Interviewer: What is the target, and where does the binder sit?

Designer: It is a HigA-family addiction module antidote protein. The binder, a nanobody, is modelled on a largely helical site where hydrophobic side chains lie among several acidic ones. Every structure and binding outcome here is computed, with nothing measured.

Interviewer: The target sequence is: MDTPITPGEILLEEYLKPMGISQNAMARAIGVAPRAINEIVHAKRSITPQMSMRFGVFFGQSEDFWHGIQVECDFRTLRKEAKKITEHVLPAESLMVSEDK

The starting nanobody, numbered sequentially rather than by an antibody scheme, is: EVQLVESGGGLVQAGDSLRLSCTASGRTDDISYMAWFRQAPGKEREFVSVIMLIVGVGDYADSVRGRFSISADSAKNTVYLQMNSLKPEDTAVYYCAVFPSGVPTRRRKSGSGAHWGQGTQVTVSS

Structure prediction before any mutation:
Amino acid sequence: MDTPITPGEILLEEYLKPMGISQNAMARAIGVAPRAINEIVHAKRSITPQMSMRFGVFFGQSEDFWHGIQVECDFRTLRKEAKKITEHVLPAESLMVSEDK
Amino acid sequence: EVQLVESGGGLVQAGDSLRLSCTASGRTDDISYMAWFRQAPGKEREFVSVIMLIVGVGDYADSVRGRFSISADSAKNTVYLQMNSLKPEDTAVYYCAVFPSGVPTRRRKSGSGAHWGQGTQVTVSS
């Protein structure tokens, strides 16, 4: 398995399953549609700051903990493509007016 | 079994910084979280910070948020606690702890399910 871990995998395997909490029960407890939780679990939806706040209250964590997990997982995924993403990006200095060449 | 080696404690003045480290060895393949706790004289052990090793994301007790920073070198099974702007109230024995997966968050913050280090003394004089 070369696929980076996702926030949905962490949510399901580290939290919901060990705690015996269904996705539907979590959705009801935090006031969102069950689809929202299901799509996060299956990596079809990112954890937004608002959702991170809801997860924080629900799990007893800081409001930005889950958004931090999402950000880290996103960068791990994109680092596999970093050369392709940035190969044509110019540094800002190349657009500045130069007096000395 | 897992073995934890802590270092970096000491005597400093208010406003100073210290960096604690803790290295896990032995049976380390089951470790999902590494954490710091502390116990001040006459008080119960309290949660300070935790890091989820697989993603390197940490969380903090409110009393240290913004002043302490947790990080890990997962290749070395080592966690660090950078403690800045130290206050006399931070004086305590600091304990490294490790947790397997499947330990609920509130139980981890209470220390349940942890394997513990021996502790390192941090003393902050005014």
């Amino acid at each position: 398995m070369d696929t980076p871990i996702t926030p949905g995998e962490i949510l399901l395997e580290e939290y919901l399953k060990p705690m015996g909490i269904s996705q539907n029960a979590m959705a009801r407890a935090i006031g969102v549609a069950p689809r929202a939780i299901n799509e996060i679990v299956h990596a079809k939806r990112s954890i937004t700051p608002q959702m991170s706040m809801r997860f924080g209250v629900f799990f007893g964590q800081s409001e930005d903990f889950w958004h931090g997990i999402q950000v880290e997982c996103d960068f791990r995924t994109l680092r596999k493509e970093a050369k392709k993403i940035t190969e044509h990006v110019l540094p800002a200095e190349s657009l500045m007016v130069s007096e000395d060449k | 079994e897992v073995q934890l080696v802590e270092s970096g404690g000491g005597l400093v003045q208010a406003g100073d910084s210290l960096r604690l480290s803790c290295t896990a060895s032995g049976r380390t393949d089951d470790i999902s979280y590494m954490a710091w706790f502390r116990q001040a004289p006459g008080k119960e052990r309290e949660f300070v910070s935790v890091i989820m090793l697989i993603v390197g994301v940490g969380d903090y007790a409110d009393s240290v948020r913004g002043r302490f920073s947790i990080s890990a070198d997962s290749a070395k099974n080592t966690v660090y606690l950078q403690m800045n702007s130290l206050k006399p109230e931070d004086t305590a024995v600091y304990y490294c702890a490790v947790f397997p997966s499947g330990v609920p968050t509130r139980r981890r913050k209470s220390g349940s399910g942890a394997h513990w280090g021996q502790g390192t003394q941090v003393t902050v004089s005014s």

Binder Ile54 in CDR2 contacts target Ile5 and Arg76, while Thr105 in CDR3 grazes target Phe59, Gly60 and Gln61. Is I54V with T105P better, worse or equivalent?

Designer: Far better, by prediction, so it becomes the parent sequence, the best design so far. Val54 keeps the same contacts, Pro105 rests against target Tyr15, Phe59 and Gln61, and binder Arg106 hydrogen-bonds to the backbone of target Val57. Proline may stiffen the loop, though neither substitution is isolated.

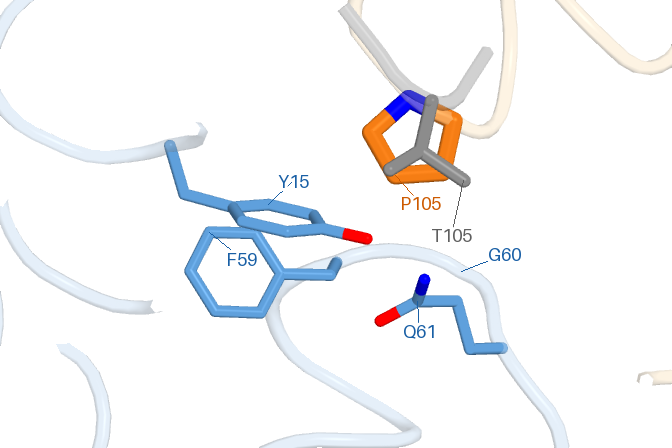
T105P beside target Tyr15, Phe59 and Gln61, with the old side chain gray, the new one orange and target residues blue. The close-ups each come from a single predicted structure, whose polar contacts are dashed; the text follows the consensus of the predictions, so the two can differ.

Interviewer: Binder Asp59 hydrogen-bonds to target Ser62 and touches Phe65; binder Ser101 brushes target Glu14. Should D59K with S101E strengthen or weaken binding?

Designer: It is predicted to weaken it greatly. No reliable pose emerges. Lysine probably cannot replace aspartate as a hydrogen-bond acceptor, and glutamate may repel Glu14.

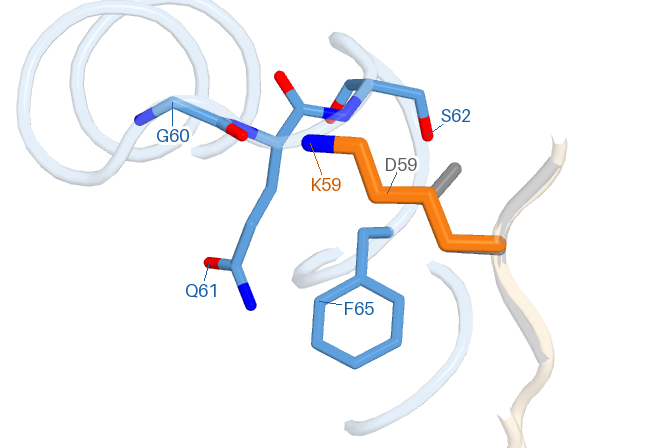
D59K laid onto the parent's pose, near target Ser62 and Phe65.

Interviewer: Binder Tyr33 in CDR1 hydrogen-bonds to target Tyr15, and Pro104 touches target Met19. With Y33F and P104L, does it hold on differently?

Designer: Yes, its modelled hold is far weaker. The pose changes, with Phe33 against target Glu72 and Leu104 lacking a stable partner. Either the missing hydroxyl or a looser loop could contribute.

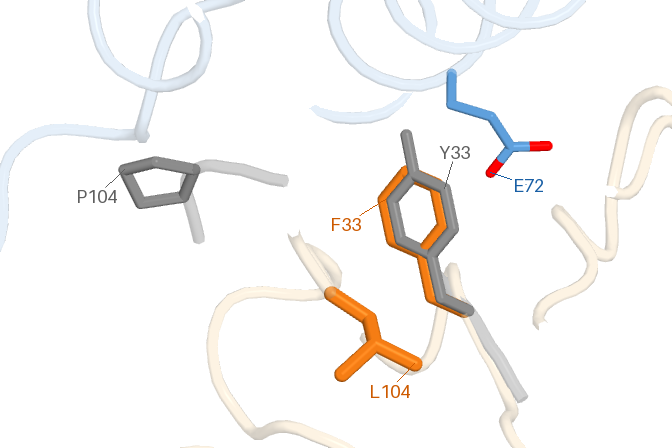
Y33F and P104L with target Glu72, the parent laid onto the new pose.

Interviewer: Binder Arg108 also hydrogen-bonds to target Tyr15. How does R108E rate?

Designer: As a much worse predicted binder. Glu108 makes no lasting contact, and binder Pro105 loses its packing. Reversing the charge near an acidic surface may displace CDR3.

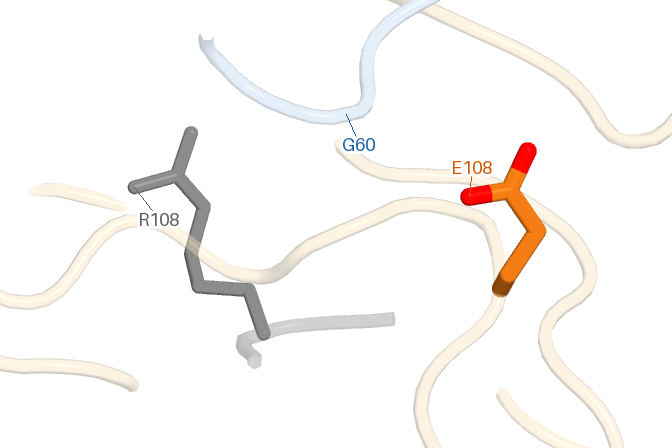
R108E near target Gly60, the parent laid onto the new pose.

Interviewer: Binder Met52 lies against target Ile10, Tyr15, Phe65 and Ile69, and Tyr33 bonds to that same tyrosine. Does Y33Q with M52L strengthen or weaken binding?

Designer: It is predicted to strengthen it, and both join the parent sequence. Gln33 keeps the bond, and Leu52 touches the two isoleucines. Binder Ser32 gains a hydrogen bond to target Glu14, and Arg106 a backbone bond to target Phe59, although Arg108 loses its bond. The smaller pair may let the loops settle.

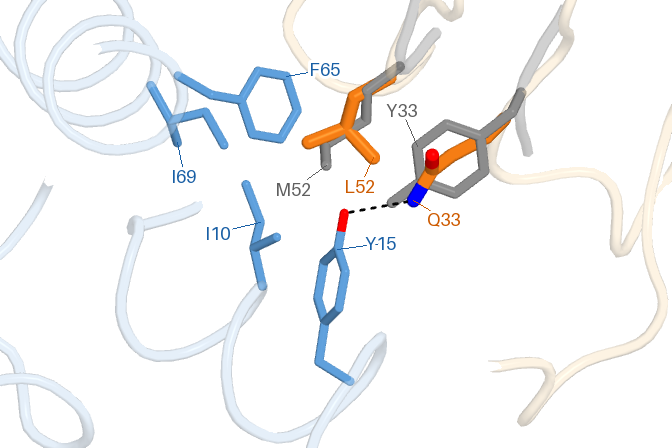
M52L and Y33Q with target Ile10, Tyr15, Phe65 and Ile69.

Interviewer: Binder Arg106 bonds to the target backbone at Val57, Phe58 and Phe59. Does R106Y change the hold?

Designer: Yes, the predicted hold drops sharply. Tyr106 finds no steady partner, and binder Gln33 loses its bond. Tyrosine probably cannot reproduce arginine's several hydrogen-bond donors.

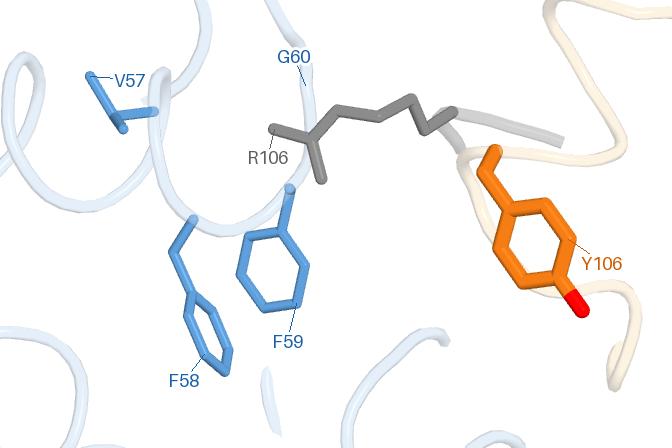
R106Y beside target Val57, Phe58 and Phe59.

Interviewer: Binder Gly102 skims target Pro18 and Met19, and Lys109 bonds to target Gly60's backbone. Is G102L with K109Q better, worse or equivalent?

Designer: Far worse, as computed. Leu102 touches Pro18 and Gln109 keeps the bond, but neighbouring CDR3 contacts disappear. Lost glycine flexibility or lost positive charge could be responsible.

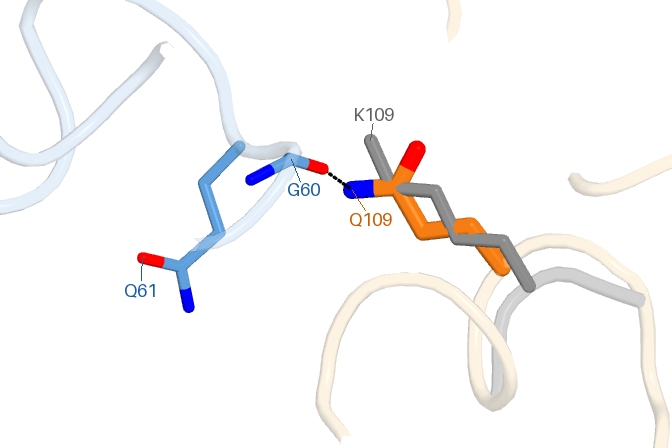
K109Q beside target Gly60 and Gln61.

Interviewer: Binder Ser32 bonds to target Glu14, and Leu52 meets target Ile10 and Ile69. Is S32Y with L52W expected to strengthen or weaken binding?

Designer: To weaken it severely. The prediction gives no dependable pose, so crowding by the two aromatics is only a guess.

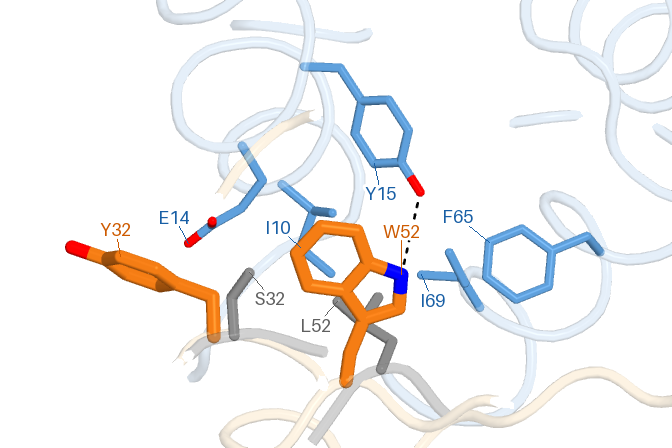
L52W and S32Y with target Ile10, Glu14 and Ile69.

Interviewer: Binder Pro105 nestles against target Tyr15, Met19, Phe59 and Gln61. If we swap in P105V, plus S32D at target Glu14's partner, does the hold change?

Designer: Yes, it is predicted to loosen greatly. Val105 has no consistent contact, and Asp32 puts a negative charge beside Glu14. Repulsion and lost packing may both matter.

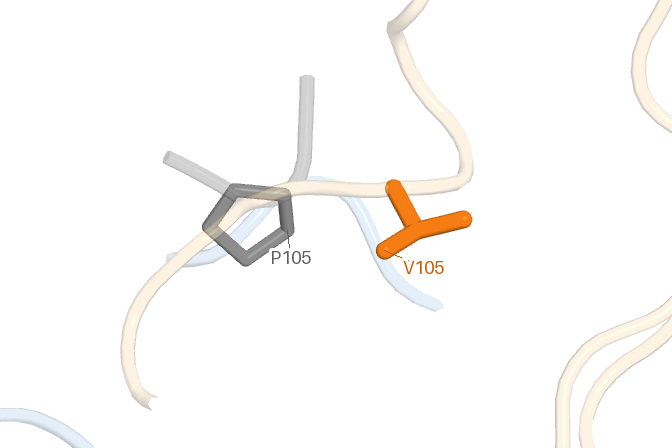
P105V with the parent laid onto the new pose and no target residue close enough to draw.

Interviewer: Binder Val55 touches target Ile10 and Arg76, and Pro104 target Met19. How do you evaluate V55Y with P104S?

Designer: A far worse predicted binder. Tyr55 reaches more of the target, and Ser104 bonds to the target backbone at Phe59 and Gly60. But the pose shifts and other packing is lost, which seems to outweigh those additions.

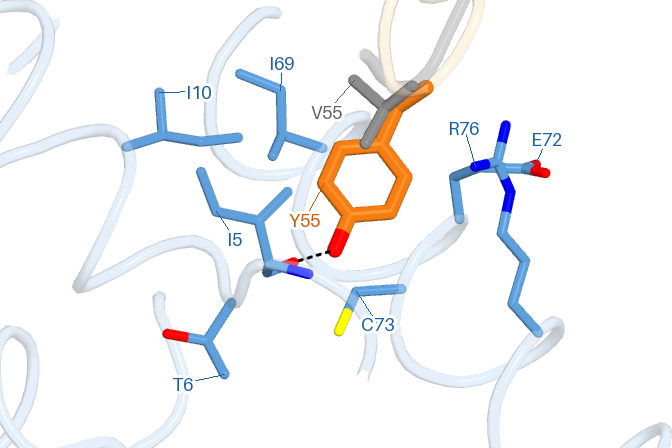
V55Y among target Ile5, Ile10, Ile69, Glu72, Cys73 and Arg76.

Interviewer: Binder Gln33 bonds to target Tyr15, and Pro105 covers the patch around it. Does reverting them, Q33Y with P105T, strengthen or weaken binding?

Designer: Predicted binding weakens greatly. Tyr33 retains the bond, but Thr105 hardly reaches the patch, and binder Arg106 loses bonds to the target backbone. This suggests proline helps position its neighbour.

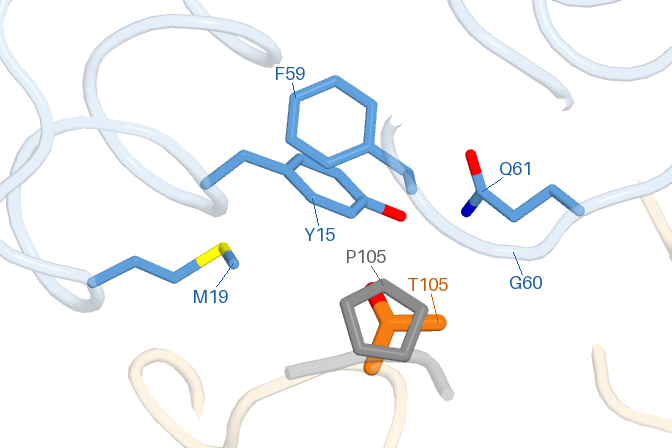
P105T beside target Tyr15, Met19, Phe59 and Gln61.

Interviewer: Binder Val55 contacts target Ile10 and Arg76, and Gly56 just brushes Arg76. Do V55I and G56E alter the hold?

Designer: Not really; predicted binding is about the same, and the parent sequence stays. Ile55 adds contact with target Glu72 and Cys73, while Glu56 remains peripheral. There seems to be room here, without a clear benefit.

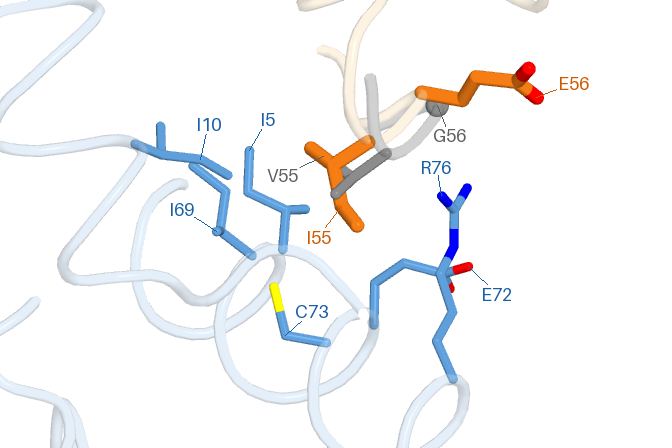
V55I and G56E near target Ile10, Glu72, Cys73 and Arg76.

Interviewer: P105D alone replaces the ring lying on target Tyr15, Met19, Phe59 and Gln61. Better, worse or equivalent?

Designer: Worse, in the prediction. Asp105 hydrogen-bonds to Gln61 but leaves the other three. A carboxylate probably suits that nonpolar patch poorly.

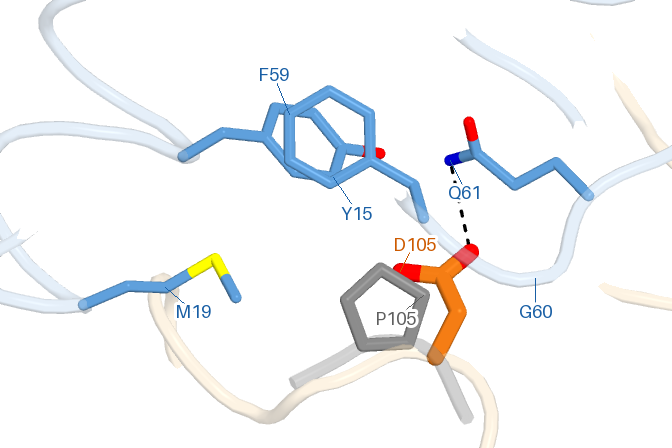
P105D with target Tyr15, Met19, Phe59, Gly60 and Gln61.

Interviewer: Both binder prolines, Pro104 and Pro105, touch target Met19. Would P104K with P105E strengthen or weaken binding?

Designer: It is expected to weaken it greatly. Lys104 only grazes Met19, and Glu105 keeps just target Phe59 and Gln61. Flexible, charged residues may sacrifice both loop shape and hydrophobic cover.

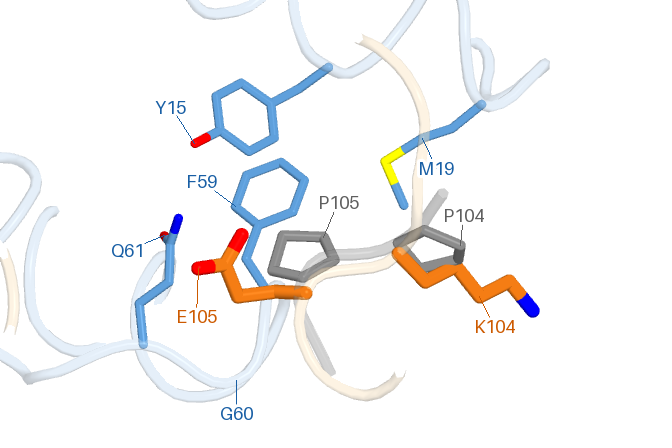
P105E and P104K near target Tyr15, Met19, Phe59 and Gln61.

Interviewer: If P104I alone replaces that proline on target Met19, does the binder hold differently?

Designer: Yes, it is predicted to hold better, and P104I enters the parent sequence. Ile104 occupies the patch of target Tyr15, Phe59 and Gln61, and binder framework Arg65 forms a salt bridge with target Asp64. Binder Leu52 moves to target Phe65, and Gln33 loses its bond. The branched hydrophobic side chain seems to favor a rearranged fit.

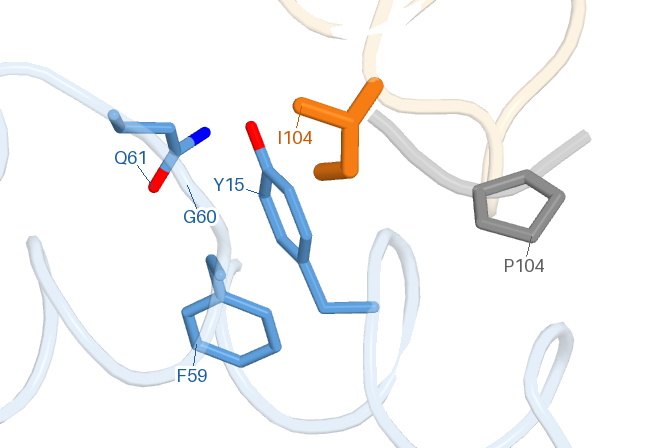
P104I with target Tyr15, Phe59 and Gln61, the parent laid onto the new pose.

Interviewer: Binder Ser101 now touches target Glu14, while Arg106 contacts target Gln61 and bonds to Ser62. How does S101E with R106V rate?

Designer: Far worse, by prediction. Glu101 sits against the like-charged Glu14, Val106 scarcely reaches the target, and the salt bridge goes. Either substitution could account for it.

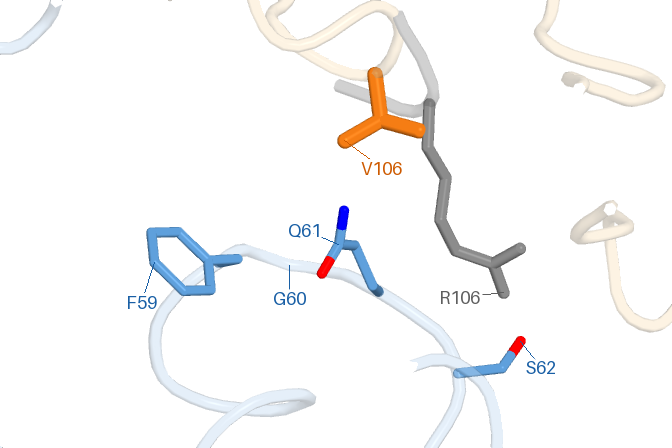
R106V near target Phe59, Gly60, Gln61 and Ser62.

Interviewer: Binder Leu52 meets target Phe65, and Ile104 the target's Tyr15 patch. Does L52Y with I104S strengthen or weaken binding?

Designer: Computed binding is much weaker. Tyr52 meets target Ile10 and Glu14 instead, and Ser104 bonds to the target backbone. Those contacts apparently cannot repay the lost packing and the binder's lost Arg65 salt bridge.

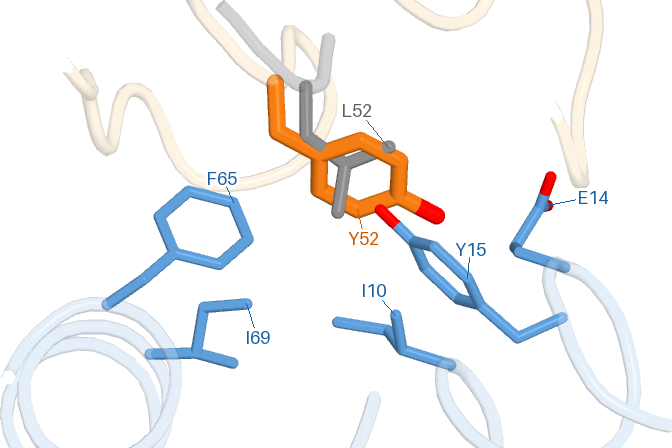
L52Y among target Ile10, Glu14 and Phe65.

Interviewer: Binder Val55 contacts target Ile10, Glu72 and Arg76, and Asp59 bonds to target Ser62. Do V55L and D59T change the hold?

Designer: Yes, the modelled hold is far poorer. Leu55 packs more widely, but Thr59 keeps only its contact with target Phe65. Losing the Ser62 bonds is a plausible cause, though it is not isolated.

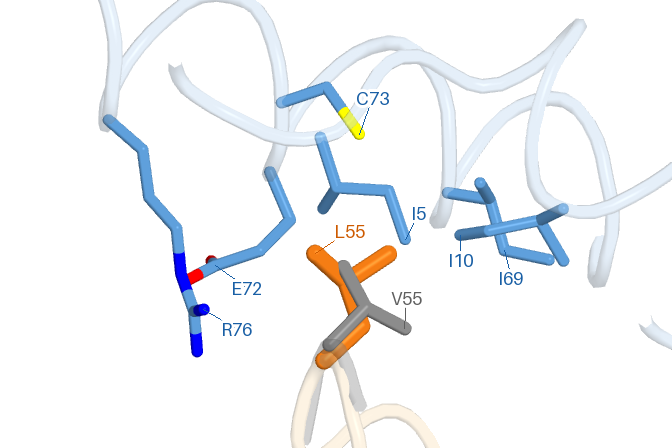
V55L among target Ile10, Ile69, Glu72, Cys73 and Arg76.

Interviewer: Which design comes out best overall?

Designer: The one carrying Y33Q, M52L, I54V, P104I and T105P. It is predicted to bind far better than the start, with a confidently modelled interface.

Its sequence is: EVQLVESGGGLVQAGDSLRLSCTASGRTDDISQMAWFRQAPGKEREFVSVILLVVGVGDYADSVRGRFSISADSAKNTVYLQMNSLKPEDTAVYYCAVFPSGVIPRRRKSGSGAHWGQGTQVTVSS

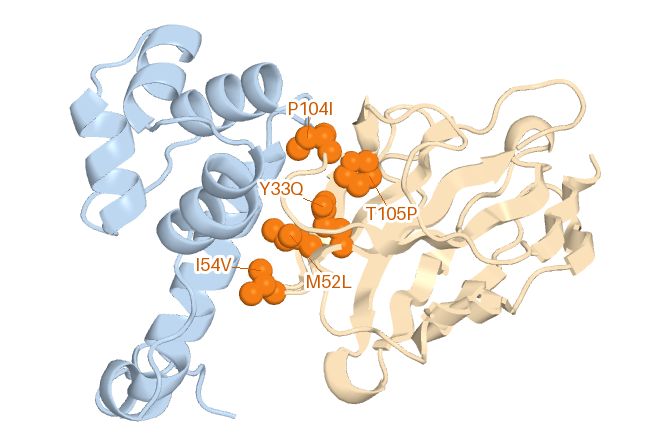
The final complex, with the target pale blue, the binder pale orange and side chains that differ from the start as orange spheres.

Interviewer: So what does this target want from a binder?

Designer: The predictions favor modest aliphatic residues in CDR2. Binder Leu52, Val54, Val55 and Val57 cover the surface around target Ile10, Phe65 and Ile69, with backbone bonds to target Arg76. Binder Asp59 accepts hydrogen bonds from target Ser62, and Arg65 pairs with target Asp64.

In CDR3, they favor hydrophobic Ile104 against target Tyr15 and Phe59, then Pro105, probably for shape, and Arg106 bonding to the target's loop. Small, neutral Ser32 and Ser101 suit target Glu14.

They disfavor acids at binder positions 105 and 108, and tyrosine at 106. Paired substitutions also caution, less directly, against acids facing target Glu14, aromatics at 52, polar residues at 104 and replacing Asp59. Extra contacts at one position bring no predicted gain when they cost too much of the fit elsewhere.